Engineer: The target is a CDC27 family protein from Campylobacter, possibly one domain of it: MKVDKNSLEEKFYASNDILYSLKLAQNAYDNRRYDEAIKWALISNEIDKDSAKSWIIFAKANYKKGNKQDALIALENFNSRVSNPEVIATIKQMKNGDLR

The starting nanobody, numbered sequentially along its chain, is: QVQLQESGGGSVQAGGSLRLSCVASGSNSYIYRMDWYRQAPGKQRELVAGIALDRRTKYGDFVKGRFTISRDNAKNTVYLQMDSLKPEDTAVYYCAASVLNSRGEWDDYWGHGTQVTVSS

Modelled complex:
């Protein structure tokens, strides 16, 4: 299902709800717009500093940009504070070269 | 590493206007927040204005609508439009940036400052 990013942006600016900024980040990532994904993940991190979804998108986008070691460090640091199965799986995917 | 360079300072008479610029350069283009601070001799550094990536702004109480912060993400630049300047606005103005690096670490960077002098 394709996401209307203009509608999501309007909803985000009307509400400041992390739901919309996370959807924008994921949409950008899925469309290989990694800089945009990082921007929306940064916005989401300010709303909820402990969001696993936000940190995963941030790290995956940086990984895809070639910052692979930094992406691993970011997720390992997050996982040391809050153990999360999706973060752990993402770390394994990065280490194995299987990251989608 | 991010480097910040302020410009646009100078001397102006009371009631005048100045536009300060801060250009960010370096390997990290994801500057989340950019703030302007000022410091007069013998005084503590104080917030003038700040702008976040989501464009939310904040202003020091003394600004009272006289200053406007804005950002141009294409140029990695933030601006401070200073109108209705008063002699008490005389200070060194510093640009500061909060950056989330690709390791997920927050770093703060400061410019060297630009002098603003407002004569009565």
């Amino acid at each position: 299902m394709k996401v209307d990013k203009n509608s999501l942006e309007e909803k985000f600016y009307a509400s400041n709800d992390i739901l919309y900024s996370l959807k924008l980040a994921q949409n950008a990532y899925d469309n290989r717009r990694y800089d945009e994904a990082i921007k929306w993940a940064l916005i989401s991190n300010e709303i909820d500093k402990d969001s696993a979804k936000s940190w995963i998108i941030f790290a995956k986008a940086n990984y895809k940009k070639g910052n692979k070691q930094d992406a691993l460090i970011a997720l390992e640091n997050f996982n040391s504070r809050v153990s999360n199965p999706e973060v752990i799986a993402t770390i394994k995917q990065m280490k194995n070269g299987d990251l989608r | 590493q991010v480097q910040l360079q302020e410009s646009g300072g100078g001397s102006v008479q009371a009631g005048g206007s100045l536009r300060l610029s801060c250009v960010a350069s370096g390997s990290n283009s994801y500057i989340y927040r950019m703030d302007w601070y000022r410091q007069a001799p013998g005084k503590q550094r104080e917030l003038v204005a700040g702008i976040a990536l989501d464009r939310r702004t904040k202003y020091g109480d003394f600004v009272k609508g006289r200053f406007t912060i804005s950002r141009d993400n294409a140029k990695n630049t933030v601006y401070l439009q200073m109108d209705s300047l008063k002699p008490e606005d005389t200070a060194v103005y510093y640009c500061a940036a909060s950056v989330l690096n690709s390791r997920g670490e927050w770093d703060d960077y400061w410019g060297h400052g630009t002098q603003v002098t407002v004569s009565s």

Analyst: Every structure and binding effect described here is a computational prediction, not a measurement.

Engineer: Should I expect S102T with D107N to leave binding intact, or change it?

Analyst: Change it, with a predicted improvement. In the binder's CDR3, T102 keeps serine's hydrogen bond to target D70 and its contact with N67, and also reaches N62. Position 107 makes no lasting contact either way. Threonine's extra methyl may improve the fit, but the substitutions come together, and both enter the reference, our best design so far.

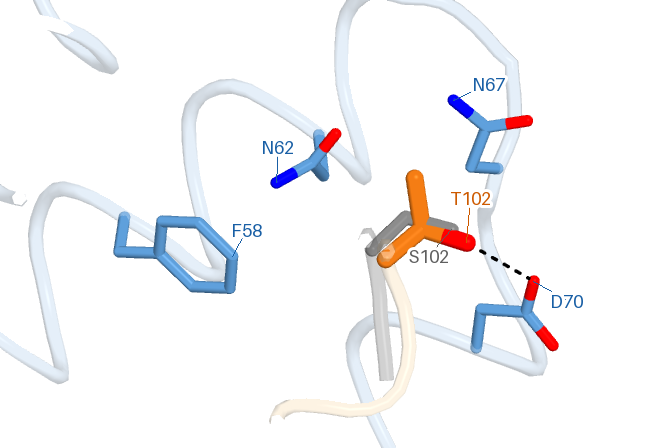
S102T near target N62, N67 and D70, with the old side chain gray, the new one orange and target residues blue. Here and below, any dashes link polar atoms that lie close in one sampled model; only those that persist from model to model count as bonds in the text.

Engineer: Say whether Y30L with I31L raises binding.

Analyst: It doesn't; predicted binding falls. In CDR1, Y30 rests against target I38 and hydrogen-bonds to N62. Leucine touches I38 and K39 but cannot make that bond, and position 31 loses its faint contact with L42. Binder R56 gains a salt bridge to target E46, apparently too little compensation.

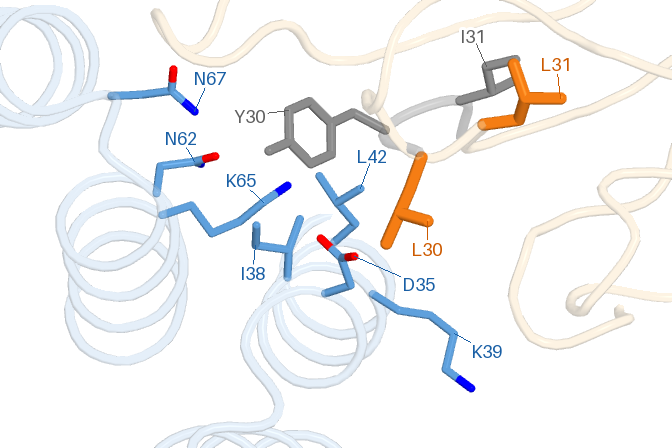
Y30L and I31L with target I38, K39, L42 and N62.

Engineer: Does N101S leave binding intact?

Analyst: Yes, and it is predicted to improve it. This CDR3 position only grazes target F58 with either side chain, so the contacts don't explain the gain. S101 joins the reference.

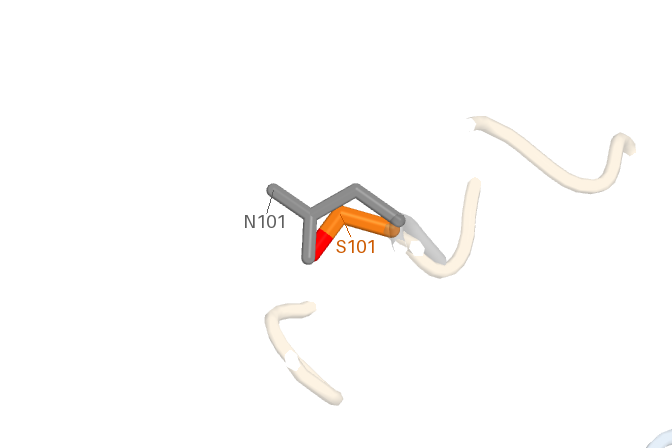
N101S, with no target residue close enough to be drawn.

Engineer: Should I expect G104I to preserve binding, or change it?

Analyst: Change it, much for the worse in the prediction. G104 in CDR3 brushes target W55, F58 and A74, while the isoleucine candidate cannot be placed on the target with confidence. The loop may need glycine's small size or backbone flexibility.

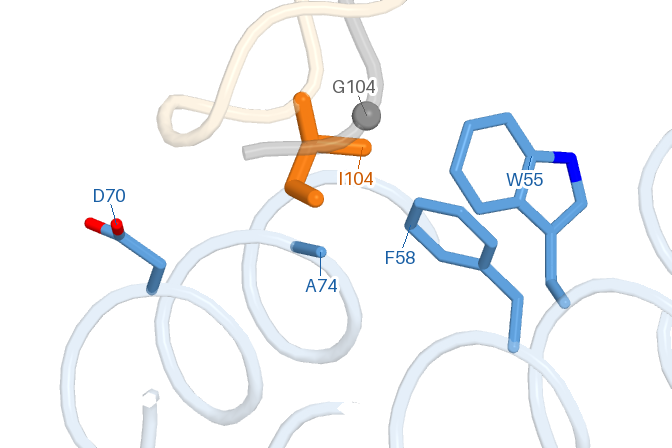
G104I with target W55, F58 and A74.

Engineer: Say whether L53K raises binding.

Analyst: It doesn't; expected binding drops sharply. L53 in CDR2 lies against target L42, whereas lysine only skims K39 and I43. It probably sacrifices hydrophobic packing while bringing a positive charge near the target's own lysine.

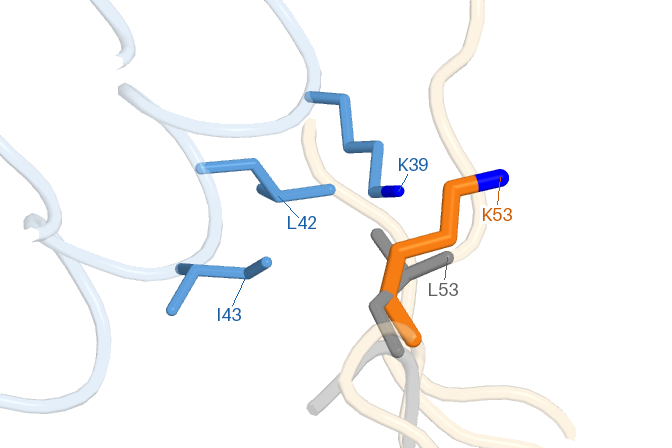
L53K with target K39, L42 and I43.

Engineer: Does L53V with V99T leave binding intact?

Analyst: Yes, and modelled binding improves. The shorter valine trades target L42 for K39 and I43. Nearby, binder D54 gains a hydrogen bond to target Y13, and binder R56 settles against the same tyrosine. Position 99 in CDR3 has no persistent contact before or after. A better-seated CDR2 is a plausible reason, though V99T could contribute. Both are carried forward.

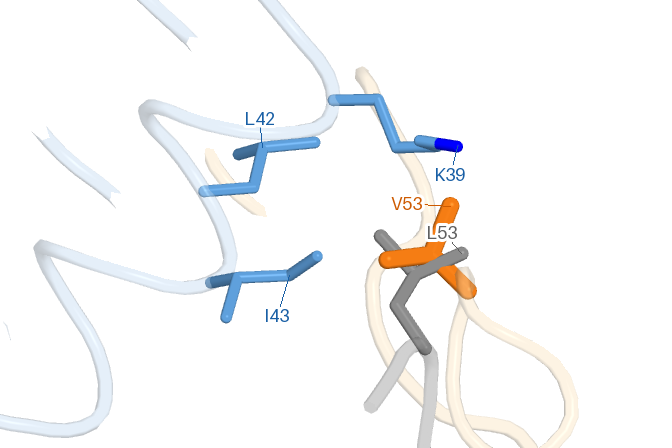
L53V with target K39, L42 and I43.

Engineer: Should I expect Y30F with V53D to leave binding as it is, or change it?

Analyst: Change it, with a large predicted loss. F30 keeps the ring contacts with target I38, L42, F58 and N62, but lacks the hydroxyl that bonds to N62. D53 leaves target I43 and hardly reaches K39, despite the opposite charge. Either the missing bond or the lost nonpolar contact could be responsible.

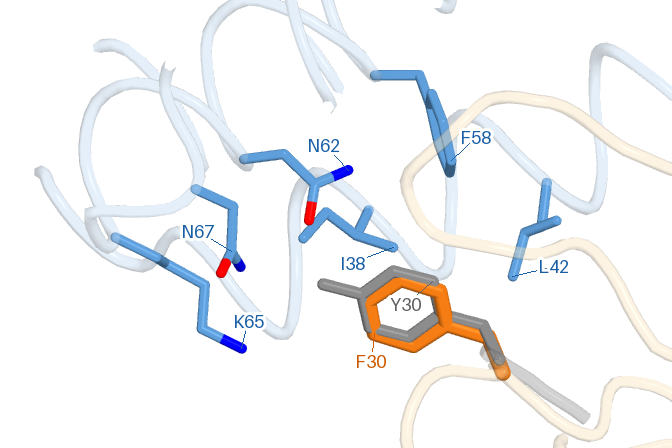
Y30F with target I38, L42, F58 and N62.

Engineer: Say whether T102R raises binding.

Analyst: It doesn't; the prediction is weaker binding. Arginine replaces threonine's hydrogen bond to target D70 with a salt bridge and spreads onto N62 and N67. More contact is no guarantee of a gain. Ordering a long, flexible side chain may cost more than it returns, especially with binder R103 already paired with D70.

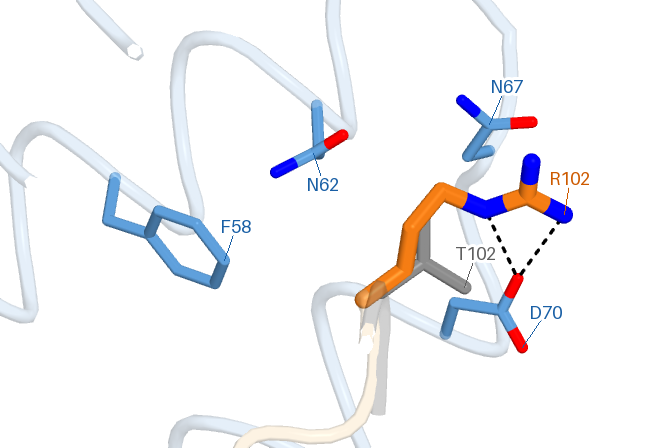
T102R with target N62, N67 and D70.

Engineer: Does Y30I with L100F leave binding intact?

Analyst: No, it severely impairs predicted binding. I30 holds only target L42, giving up I38, F58 and the bond to N62. In CDR3, F100 meets the same target residues as leucine: L42, W55 and F58. Binder Y32 also slips off L42, and V53 off I43. The contacts point toward position 30, without clearing the phenylalanine.

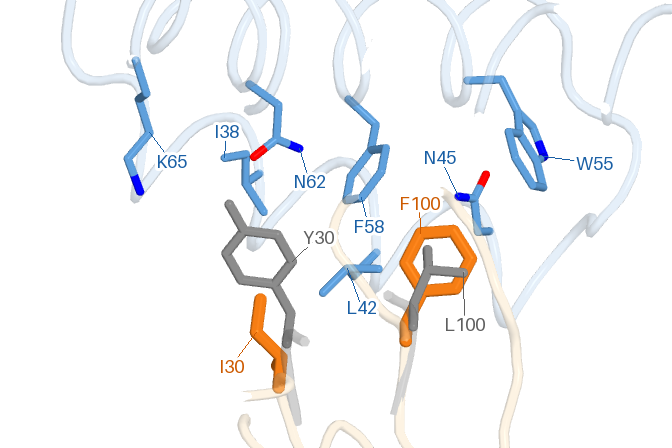
Y30I and L100F with target I38, L42, W55, F58 and N62.

Engineer: Should I expect Y30I with L100M to maintain binding, or change it?

Analyst: Change it, and the computed decline is again large. Flexible, nonpolar methionine retains leucine's partners, but I30 is again left with only target L42, and binder V53 loses I43. Two similar outcomes cast suspicion on the shared Y30I, though neither candidate isolates it.

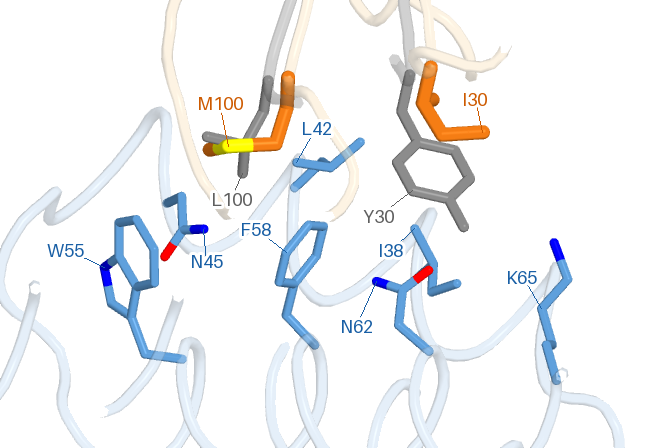
Y30I and L100M with target I38, L42, W55, F58 and N62.

Engineer: Say whether D54G with R103I raises binding.

Analyst: It doesn't; it lowers modelled binding. Glycine in CDR2 loses the hydrogen bond to target Y13 and scarcely touches Y13 or I43. Binder R55 takes over from R56 against that tyrosine. In CDR3, I103 still lies on target D70 and I73 but cannot form arginine's salt bridge. Both substitutions remove polar interactions, so either may matter.

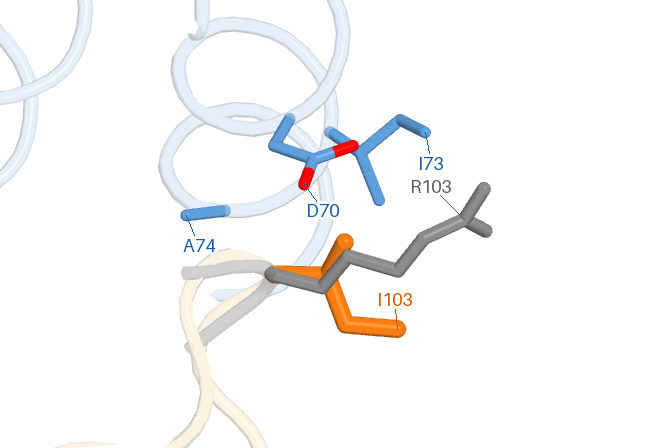
R103I with target D70, I73 and A74.

Engineer: Does V53I leave binding intact?

Analyst: Yes, predicted binding is essentially untouched. Isoleucine branches next to the backbone, as valine does, and sits against the same target K39 and I43. Its extra carbon seems to be tolerated without adding anything, so the reference keeps valine.

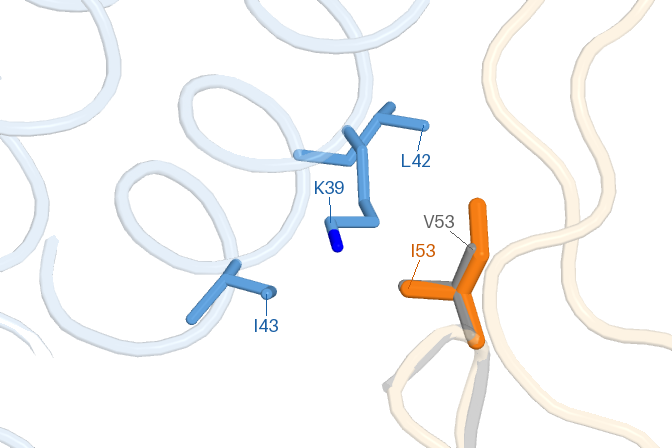
V53I with target K39, L42 and I43.

Engineer: Should I expect T102A with G104R to leave binding intact, or change it?

Analyst: Change it, with a steep predicted fall. A102 stays against target D70 but cannot hydrogen-bond through its side chain. R104 bonds to target N45 and presses on W55, F58 and A74, while binder L100 loses W55 and CDR2 loses contacts with I43 and Y13. Bulk at 104 may displace the binder, consistent with G104I, although the lost D70 bond could also count.

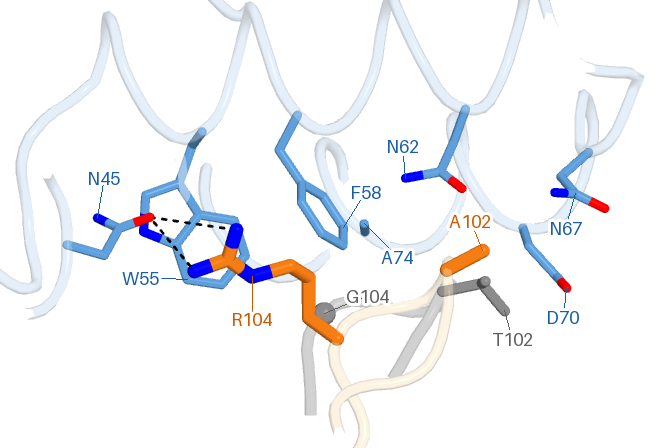
T102A and G104R with target N45, W55, F58, D70 and A74.

Engineer: Say whether V53L with T102S raises binding.

Analyst: It doesn't; these returns to the starting residues lower expected binding. S102 still bonds to target D70. L53 shifts from K39 to L42 while keeping I43, and binder D54 and R56 both let go of target Y13. That reverses the earlier CDR2 gain and suggests that the shape at 53 positions its neighbours, but serine's share is unresolved.

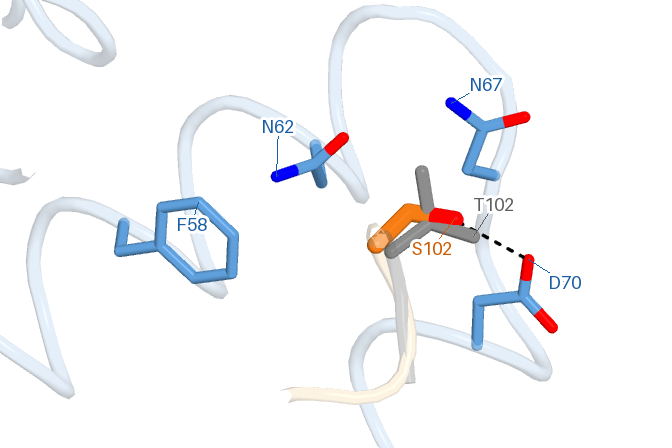
T102S with target N62, N67 and D70.

Engineer: Does L100Y with R103S leave binding intact?

Analyst: No, the model has it far weaker. Y100 keeps target L42 and W55 but loses F58, and S103 has no salt bridge to D70. Binder W106 also comes away from target N45 and W55, and D54 loses its bond to Y13. Tyrosine may be too large or polar for this patch, with the missing charge possibly adding to the loss.

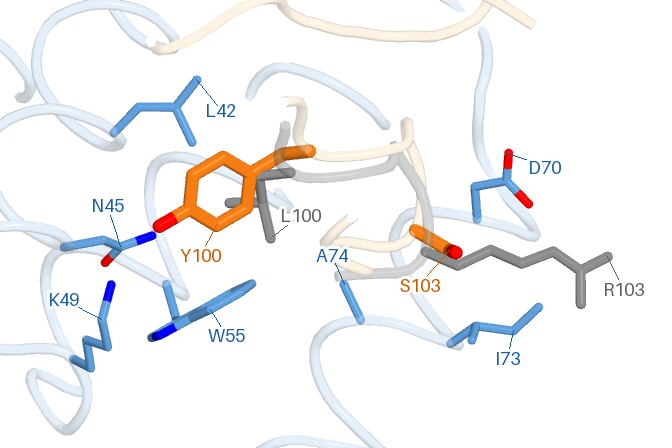
L100Y and R103S with target L42, W55, D70 and I73.

Engineer: Should I expect Y30I alone to preserve binding, or change it?

Analyst: Change it, greatly for the worse by prediction. Isoleucine touches target I38 and L42 but loses F58 and N62, including the hydrogen bond. Tyrosine's reach and hydroxyl probably both help. Since this substitution suffices for a large loss, the earlier pairs say little about phenylalanine or methionine at 100.

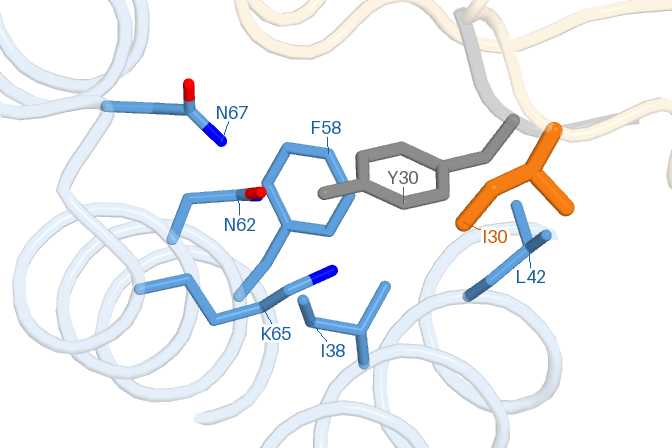
Y30I with target I38, L42, F58 and N62.

Engineer: Say whether R33H raises binding.

Analyst: It doesn't; computed binding is about flat. Either residue at this CDR1 position makes only glancing contact with target E46, so arginine's charge apparently contributes little. The reference keeps R33.

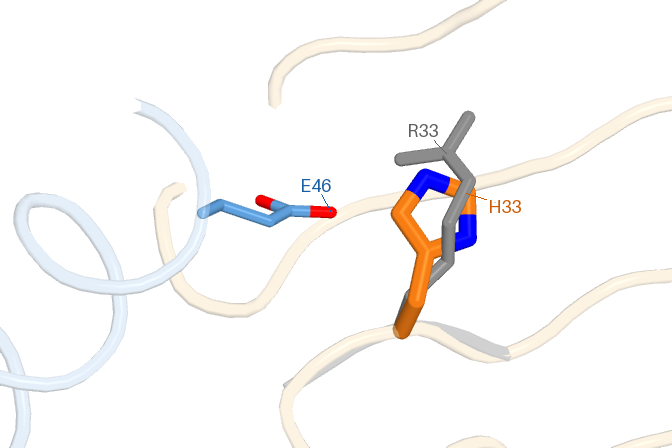
R33H with target E46.

Engineer: Does L100A with T102F leave binding intact?

Analyst: No, predicted binding suffers heavily. Alanine is too short to reach target W55 and F58 and only brushes L42. F102 lies against target N67 and D70 without threonine's hydrogen bond. The pair strips a nonpolar patch of its partner and puts a hydrophobic ring among polar residues, and both probably hurt.

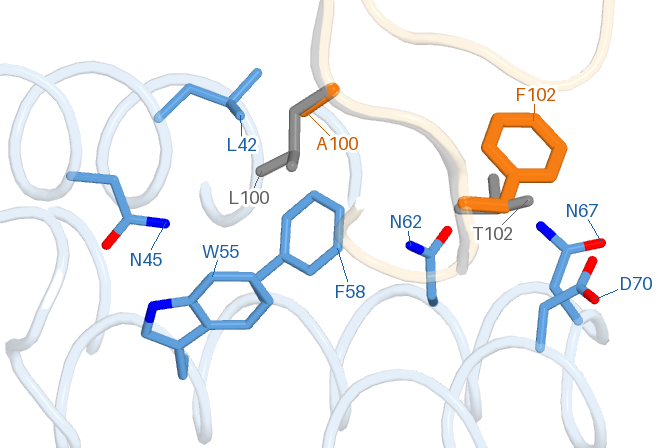
L100A and T102F with target L42, W55, F58, N67 and D70.

Engineer: Which design comes out best overall?

Analyst: The one carrying L53V, V99T, N101S, S102T and D107N. It is predicted to bind far better than the start, with a confidently modelled interface: QVQLQESGGGSVQAGGSLRLSCVASGSNSYIYRMDWYRQAPGKQRELVAGIAVDRRTKYGDFVKGRFTISRDNAKNTVYLQMDSLKPEDTAVYYCAASTLSTRGEWNDYWGHGTQVTVSS

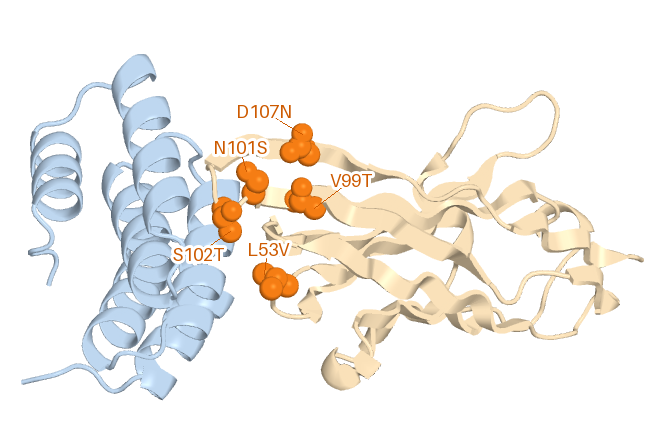
The final complex, with the target pale blue, the binder pale orange and side chains that differ from the start as orange spheres.

Engineer: What does this target want from a binder?

Analyst: The predictions favor covering its helical, nonpolar patch and forming polar bonds around the edges. Binder Y30 supplies a ring against target I38, L42 and F58 and a hydroxyl for N62. Leucine at 100 fits L42, W55 and F58. Valine or isoleucine at 53 suits K39 and I43, and valine accompanies the contacts of binder D54 and R56 with target Y13.

At target D70, the predictions favor a small hydrogen-bonding residue at 102, here threonine, beside a salt-bridging arginine at 103. The evidence for positions 54, 100 and 103 comes only from paired substitutions. Binder Y32 on target L42 and E46, and W106 on N45, K49 and W55, complete the interface but are never varied. Serine is favored at 101 for reasons the contacts don't show.

The predictions argue against aliphatic replacements for Y30, charge at 53, long or bulky side chains at 102, and bulk in place of G104, even when a substitution adds contacts.